A minibinder against a putative Morganellaceae transferase

The starting design was a 71-residue minibinder that laid its first strand alongside a strand of the target, with helices touching on either side. The target was a putative transferase from Morganellaceae, possibly just one domain of it. The structures and binding effects described here were all computed, and none was measured.

Target sequence: MISVLRVTVDPGFRGQHVPALLINTLKQTARDEGLQGLVVPVRPSLKSQYPLQDFVEYCRWKNDKGEPFDPWLRTHYRLGTKIIKPALRSMDIYGSLKQWEEWTGLTFPQSGEYIIPGGLVPLVVDAEKQMAYYIEPHLWVYHRLD

Starting design: MPLFLEQEGNRIVAMGENKNGEYIVLILREGKPLEVYRFSDFEEVLEFLKSLGIKSEEVREAFSAVKELLQ

The predicted pose of the binder on its target:
């Protein structure tokens, strides 16, 4: 059985980058639903600028204060999350080359790996089958709510 | 169209279980309403997350790991 509830976030958040406020707002709603904790597959916000770098190593990059290099990972870190694990095959999106051409605005004339807009890792193209496969990694974390 | 191609800014997909055995999935994107989904059955959660592309195996492992932490 599935039920859906939509809750409007304050309009002051529209068009703004307010990362800790987003997490804290969501955590309060989760507490109201009776949750003691949240499991979150985190998509690092700047990883798409480094699509060829190993995901696990990227998550370990640090800034000059010794905190995560990635701004979104750093936001989660500063809120005291516990890391569950990196997952290299956390999400996948398979589609025809025509669909991927429409989604990306690119052309894929041969099999191989292609950097795509916003992708954390390259798209894998199989021109013989006319299919492409995007397999996205995430860092799974846990937020305590009590 | 894949969610990461539509999304600008930060996004959160979060999930948990309450003491009554209900499962909650929350989805929040900048500039969009917070979405709250309630399920009475874990398999329904897996099917919902799979429709977003999230692998069921990873969800199961994450929930199992959390149960160990809470004991």
């Amino acid at each position: 059985m599935i039920s859906v509830l939509r809750v409007t976030v304050d309009p002051g958040f529209r068009g703004q980058h307010v990362p800790a406020l987003l997490i804290n707002t969501l955590k309060q709603t989760a507490r109201d639903e009776g949750l003691q904790g949240l499991v979150v597959p985190v998509r690092p916000s700047l990883k798409s600028q480094y699509p060829l770098q190993d995901f696990v190593e990227y998550c370990r990059w640090k800034n000059d204060k010794g905190e995560p290099f990635d701004p979104w990972l750093r936001t989660h870190y500063r809120l005291g999350t516990k890391i569950i694990k990196p997952a290299l095959r956390s999400m996948d999106i398979y589609g025809s080359l025509k669909q991927w051409e429409e989604w990306t605005g690119l052309t894929f004339p041969q099999s191989g790996e292609y950097i795509i807009p916003g992708g954390l890792v390259p798209l894998v193209v199989d021109a013989e089958k006319q299919m492409a496969y995007y397999i996205e990694p995430h860092l799974w974390v846990y937020h305590r709510l009590d | 169209m894949p969610l990461f191609l539509e999304q600008e800014g930060n996004r959160i997909v979060a999930m948990g279980e309450n003491k009554n055995g209900e499962y909650i999935v929350l989805i929040l994107r900048e500039g969009k309403p917070l979405e709250v989904y309630r399920f009475s059955d874990f398999e329904e959660v897996l099917e919902f997350l799979k429709s977003l592309g999230i692998k069921s195996e990873e969800v199961r492992e994450a929930f199992s790991a959390v149960k160990e932490l809470l004991q």

Binder Met15 paired its backbone with target Val39, while binder Leu26 rested against target Leu26, Thr29 and Ala30. The binder's first helix met target Ile93 and Trp103, and its third ran past target Lys85, Trp140 and Tyr142. Below, swapped residues always belong to the binder, and each mutant was made from, and compared with, the running best.

The first mutant combined Lys55 to Met, Glu58 to Asp and Leu70 to Ile, and predicted affinity was about unchanged. Met55 gave up a salt bridge to target Asp92 and backbone pairing with target Ser90, Asp58 kept the bridge to target Lys85, and Ile70 only grazed target Tyr142. The lost bridge was apparently dispensable here. The starting design remained the running best.

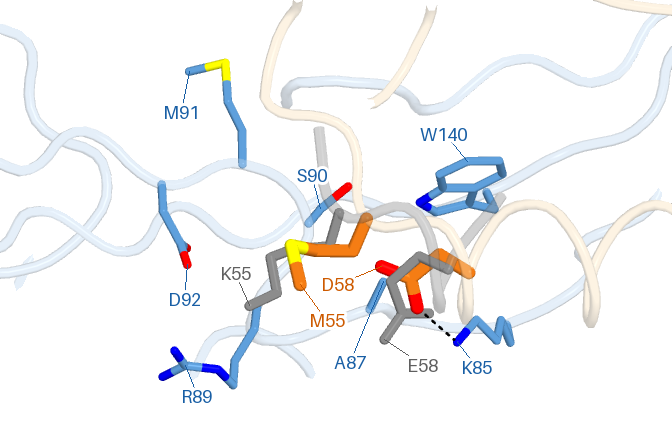
Glu58 to Asp and Lys55 to Met near target Lys85, Ser90 and Asp92, with old side chains gray, new ones orange and target residues blue. Dashes in these pictures mark polar contacts in a single prediction; only those that persist from model to model count as bonds in the text.

With Gly9 to Lys, Glu61 to Gln and Ala65 to Ile, predicted affinity increased. Ala65 had hardly reached target Ile84, whereas the larger Ile packed against both Ile84 and Lys85, plausibly burying more nonpolar surface. Gln61 traded a salt bridge with target Lys85 for a hydrogen bond, and Lys9 only brushed target Arg43. No swap could be credited alone, and all three entered the running best.

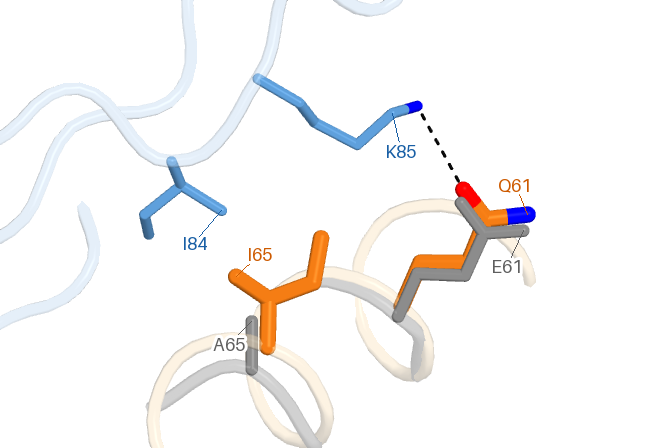
Ala65 to Ile and Glu61 to Gln beside target Ile84 and Lys85.

Met1 to Arg, Asn18 to Arg, Leu34 to Glu and Leu52 to Ser decreased predicted affinity sharply. The binder docked differently, and Arg1 lost methionine's contacts with target Pro117 and Gly118. Glu34 hydrogen-bonded to target Thr29 but no longer covered target Leu26, a nonpolar surface that probably suits a carboxylate poorly.

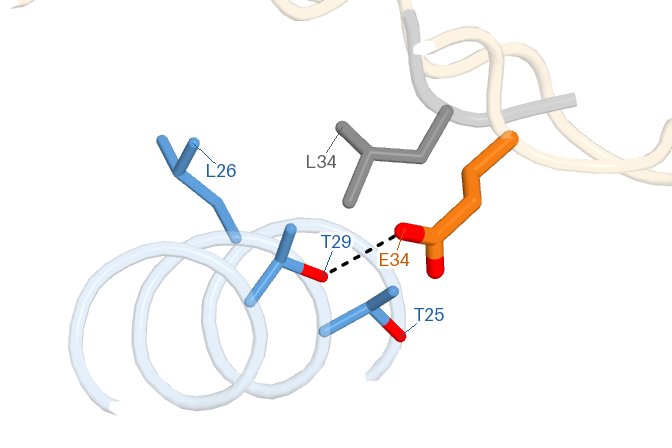
Leu34 to Glu beside target Thr25, Leu26 and Thr29.

Predicted affinity held roughly steady after Ile12 to Asp, Leu28 to Asn and Glu58 to Asp, and the running best stayed. Both Asp12 and Asn28 lost packing against target Leu26, while Asp58 preserved glutamate's contacts. Binder Glu8 also lost its bonds to target Arg43 and His138. These contacts may have contributed little, or new ones between binder Lys55 and target Arg89 may have compensated.

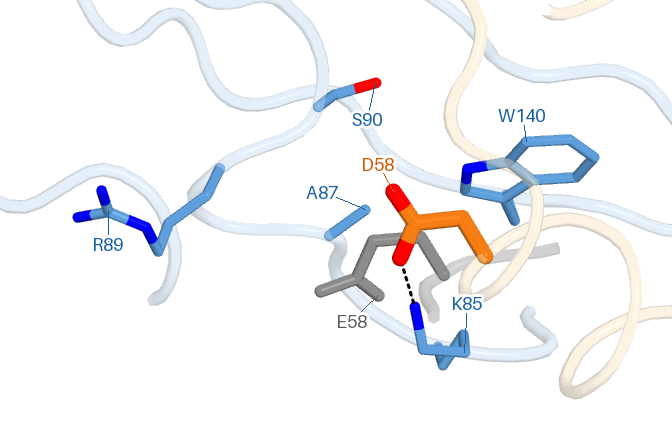
Glu58 to Asp among target Lys85, Ala87 and Trp140.

A mutant carrying Met15 to Phe, Gly16 to His, Glu30 to Lys and Leu70 to Glu showed a large decrease in predicted affinity. In a different pose, Phe15 paired with target Val4 instead of Val39, and Glu70 left target Tyr142. A rigid ring may have fitted poorly where flexible methionine had lain against target Val39 and Trp140.

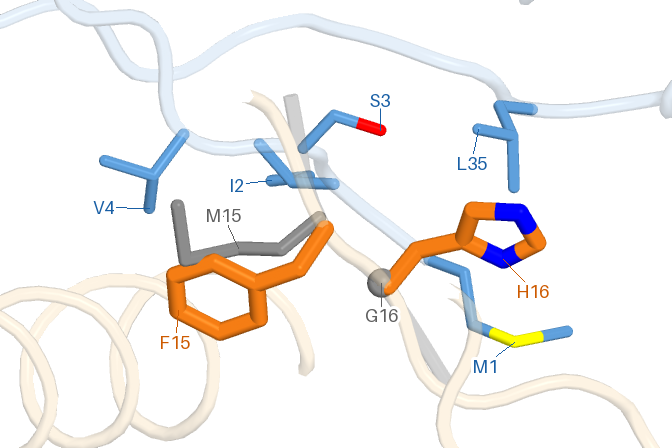
Met15 to Phe and Gly16 to His near target Ser3, Val4 and Leu35, with the old binder laid onto the new pose.

Leu26 to Phe, Val59 to Ile and Ile65 to Leu also decreased predicted affinity greatly. Phe26 kept leucine's partners and added target Leu35, but the pose shifted and position 59 lost target Trp140. Leu65 still met target Ile84 and Lys85. The extra bulk at 26 or 59 may have nudged the binder out of place.

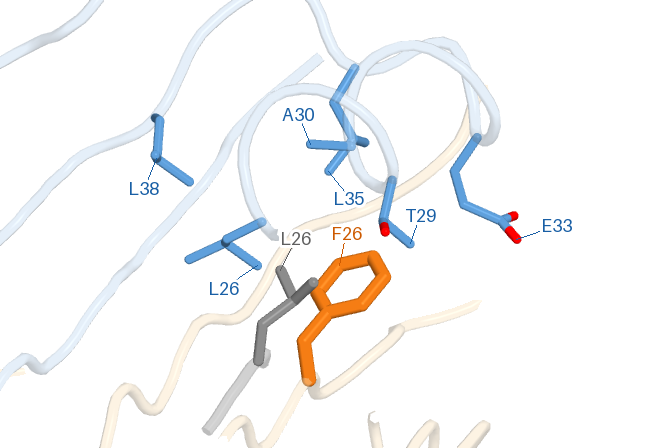
Leu26 to Phe among target Leu26, Thr29, Ala30 and Leu35.

After Ile24 to Met, Lys32 to Trp, Val36 to Asn and Leu70 to Trp, predicted affinity fell steeply. The pose changed, Met24 lost target Leu35, Asn36 scarcely touched target Glu33, and Trp70 moved from target Tyr142 to target Met1. Trp32 found no lasting partner. Replacing branched, strand-favoring residues at 24 and 36 may have loosened the binder's sheet.

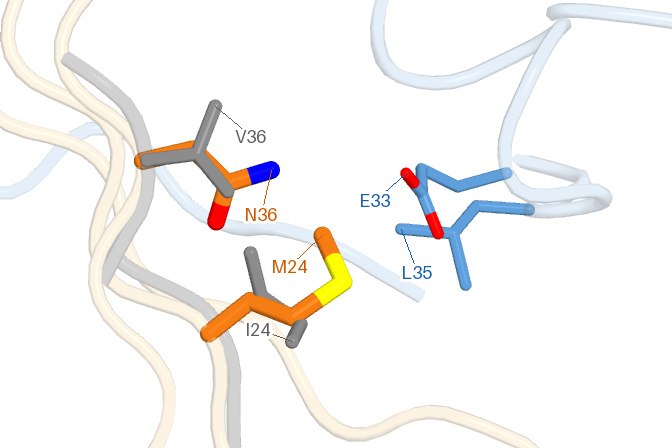
Val36 to Asn and Ile24 to Met near target Glu33 and Leu35, with the old binder laid onto the new pose.

The combination of Leu26 to Ile, Glu30 to Ile, Gly31 to Met and Glu58 to Gln brought a large decrease in predicted affinity. The binder sat differently, with Ile26 missing target Ala30 and Gln58 bonding to target Leu5 and Arg6 instead of Lys85. Isoleucine branches closer to the backbone than leucine and may have matched the target helix less well.

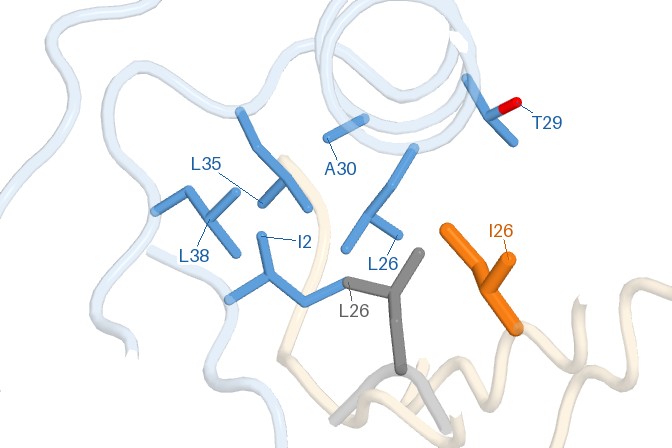
Leu26 to Ile near target Ile2, Leu26, Thr29 and Ala30.

For Met1 to His, Lys9 to Arg, Leu28 to Val and Glu58 to His, predicted affinity decreased substantially. His1 let go of target Pro117 and Gly118, but Val28 kept leucine's partners. His58 replaced the salt bridge with hydrogen bonds to target Lys85 and the Arg89 backbone. The contacts did not clearly explain so large a drop.

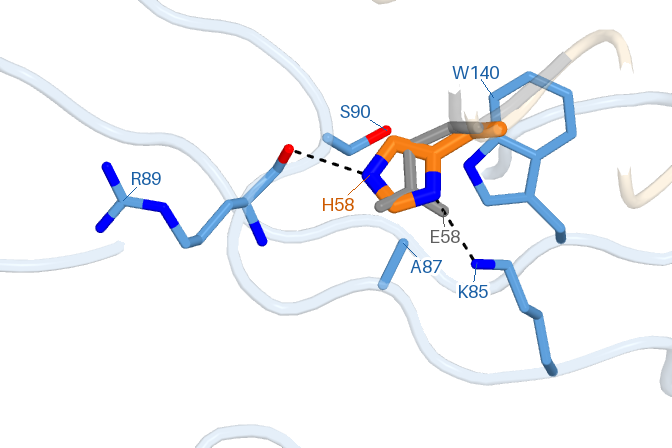
Glu58 to His among target Lys85, Ala87, Arg89 and Trp140.

Met15 to Val, Ile24 to Trp and Leu34 to Tyr sent predicted affinity far down. Val15 preserved the backbone pairing but lost packing on target Val39 and Trp140, suggesting that side-chain reach mattered too. Trp24 kept isoleucine's partners, while Tyr34 held target Thr29 and lost target Leu26.

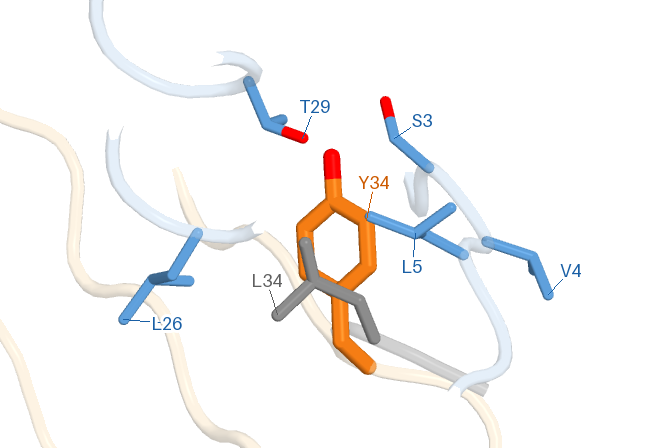
Leu34 to Tyr near target Leu26 and Thr29.

A steep decrease in predicted affinity followed Phe4 to His, Ala14 to Phe and Leu26 to Pro. The pose shifted, and the more polar His4 lost the hydrophobic patch of target Ile93, Trp100 and Trp103. Phe14 left target Leu38 for target Leu5 and Arg6. Pro26 retained only target Thr29 and, lacking a backbone NH, may have disturbed its own strand.

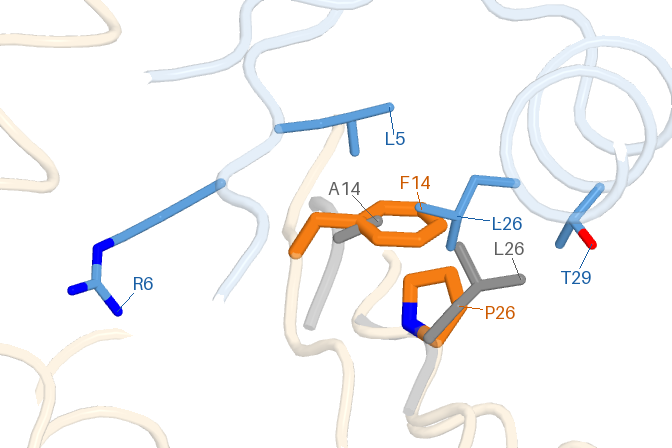
Ala14 to Phe and Leu26 to Pro near target Leu5, Arg6, Leu26 and Thr29, with the old binder laid onto the new pose.

With Met15 to Ser, Leu26 to Met and Ile54 to Val, predicted affinity again decreased heavily. Met26 kept leucine's partners in a different pose, but Ser15 paired with target Ser3 rather than Val39. Neither Ser15 nor Val54 touched target Trp140, so the shorter side chains may have left that surface too poorly covered.

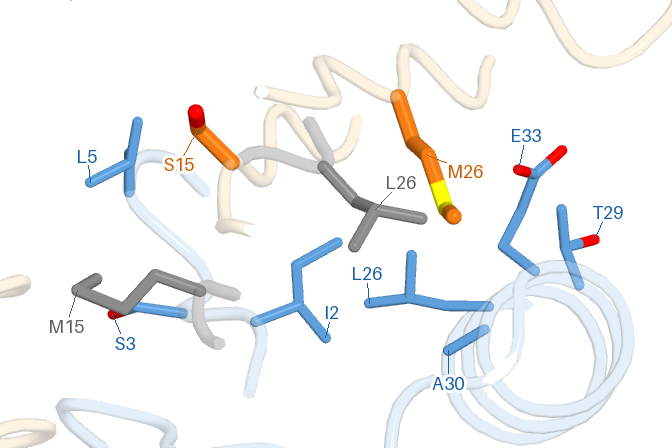
Leu26 to Met and Met15 to Ser near target Ser3, Leu26, Thr29 and Ala30.

Lys55 to Glu, Val59 to Phe and Ile65 to Ala produced a large decrease in predicted affinity. Glu55 kept its backbone bond to target Ser90 but put a negative charge beside target Asp92. Since neutral Met55 had been tolerated, repulsion was a likelier cost than the missing salt bridge. Ala65 also surrendered the packing on target Ile84 and Lys85, while Phe59 stayed on target Trp140.

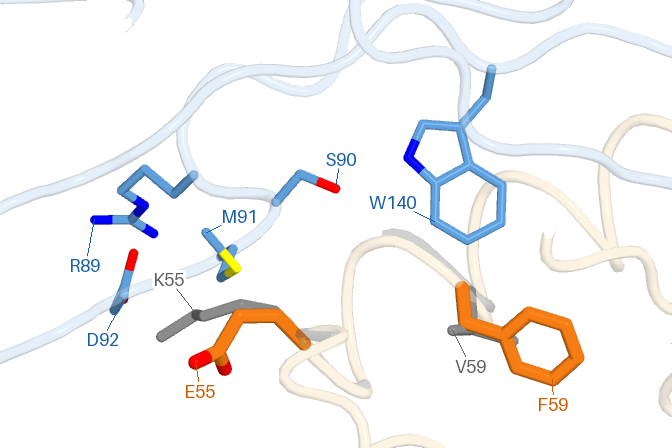
Lys55 to Glu and Val59 to Phe near target Ser90, Asp92 and Trp140.

When Gly9's replacement, Lys9, went to Ser alongside Gly16 to Leu, Leu26 to Ile and Glu58 to His, predicted affinity decreased sharply. In another altered pose, Leu16 touched target Ala30 and Leu35, Ile26 again missed Ala30, and His58 moved to target Met91 and Asp92. Leu16 may have competed with position 26 for room on the target helix.

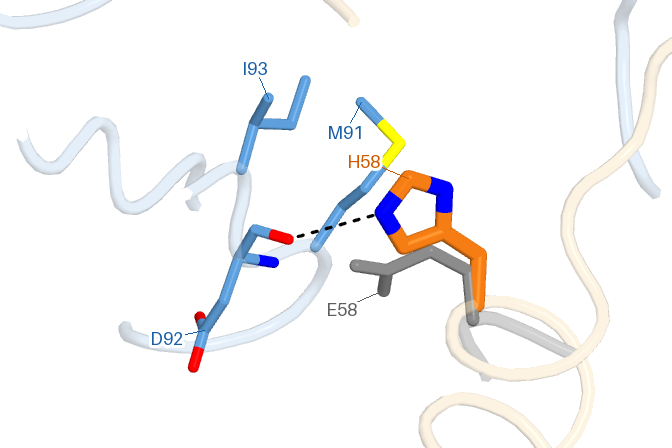
Glu58 to His near target Met91, Asp92 and Ile93, with the old binder laid onto the new pose.

Glu8 to Val, Gly16 to Asn, Ile54 to Tyr and Glu58 to Ser increased predicted affinity. Val8 stayed on target Met91, giving up bonds to target Arg43 and His138 but removing a like charge near target Glu136. Asn16 hydrogen-bonded to the backbone of target Gly37, which glycine had only grazed. Tyr54 left target Trp140 to pack on target Pro41, Met91 and His138, and Ser58 exchanged the bridge to target Lys85 for a bond to the target's Arg89 backbone. Broader packing and backbone bonds probably outweighed the lost ion pairs, and all four swaps joined the running best.

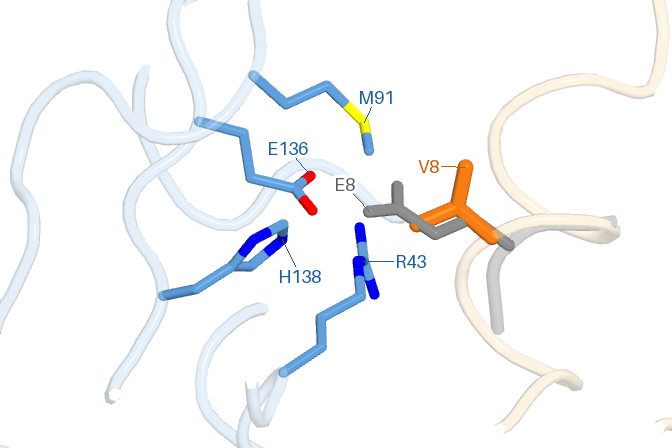
Glu8 to Val among target Arg43, Met91, Glu136 and His138.

Leu34 to Val, Ala62 to Arg and Val66 to Leu decreased predicted affinity greatly. No reliable pose emerged, so the new contacts were unknown. Ala62 had sat against target Trp140, where a long, charged arginine may not have fitted, and Val66 had packed on target Ile84 and Tyr142.

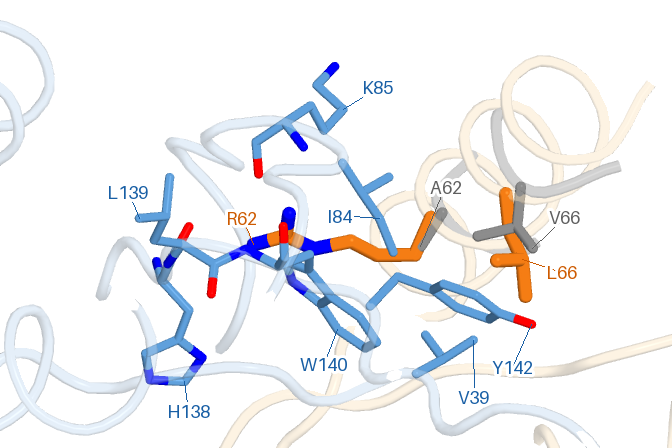
Ala62 to Arg and Val66 to Leu near target Ile84, Trp140 and Tyr142, with the mutant laid onto the earlier design's pose.

The best design overall carried Val8, Lys9, Asn16, Tyr54, Ser58, Gln61 and Ile65. Its predicted affinity was far higher than that of the starting design, and its interface was modelled with confidence.

Final design: MPLFLEQVKNRIVAMNENKNGEYIVLILREGKPLEVYRFSDFEEVLEFLKSLGYKSESVRQAFSIVKELLQ

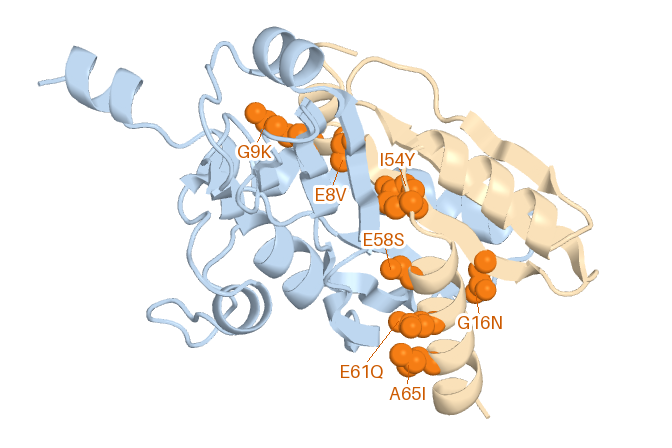
The whole final complex, with the target pale blue, the binder pale orange and side chains that differ from the start as orange spheres.

Although no swap was tested alone, the predictions favored keeping binder Met15 paired with target Val39, and binder Leu26, Ile24 and Leu34 against the target surface from Leu26 to Leu35. Every mutant altering one of these fared far worse. They also favored an aromatic binder residue at 4 for the target's tryptophans, Tyr54 and Val8 around target Met91, Ile65 on target Ile84, and neutral hydrogen-bonding side chains at binder positions 16, 58 and 61. Salt bridges to target Arg43 and Lys85 appeared expendable. The predictions argued against negative charge beside target Asp92, proline in the binder's sheet, and bulky replacements for binder Ala14 and Ala62.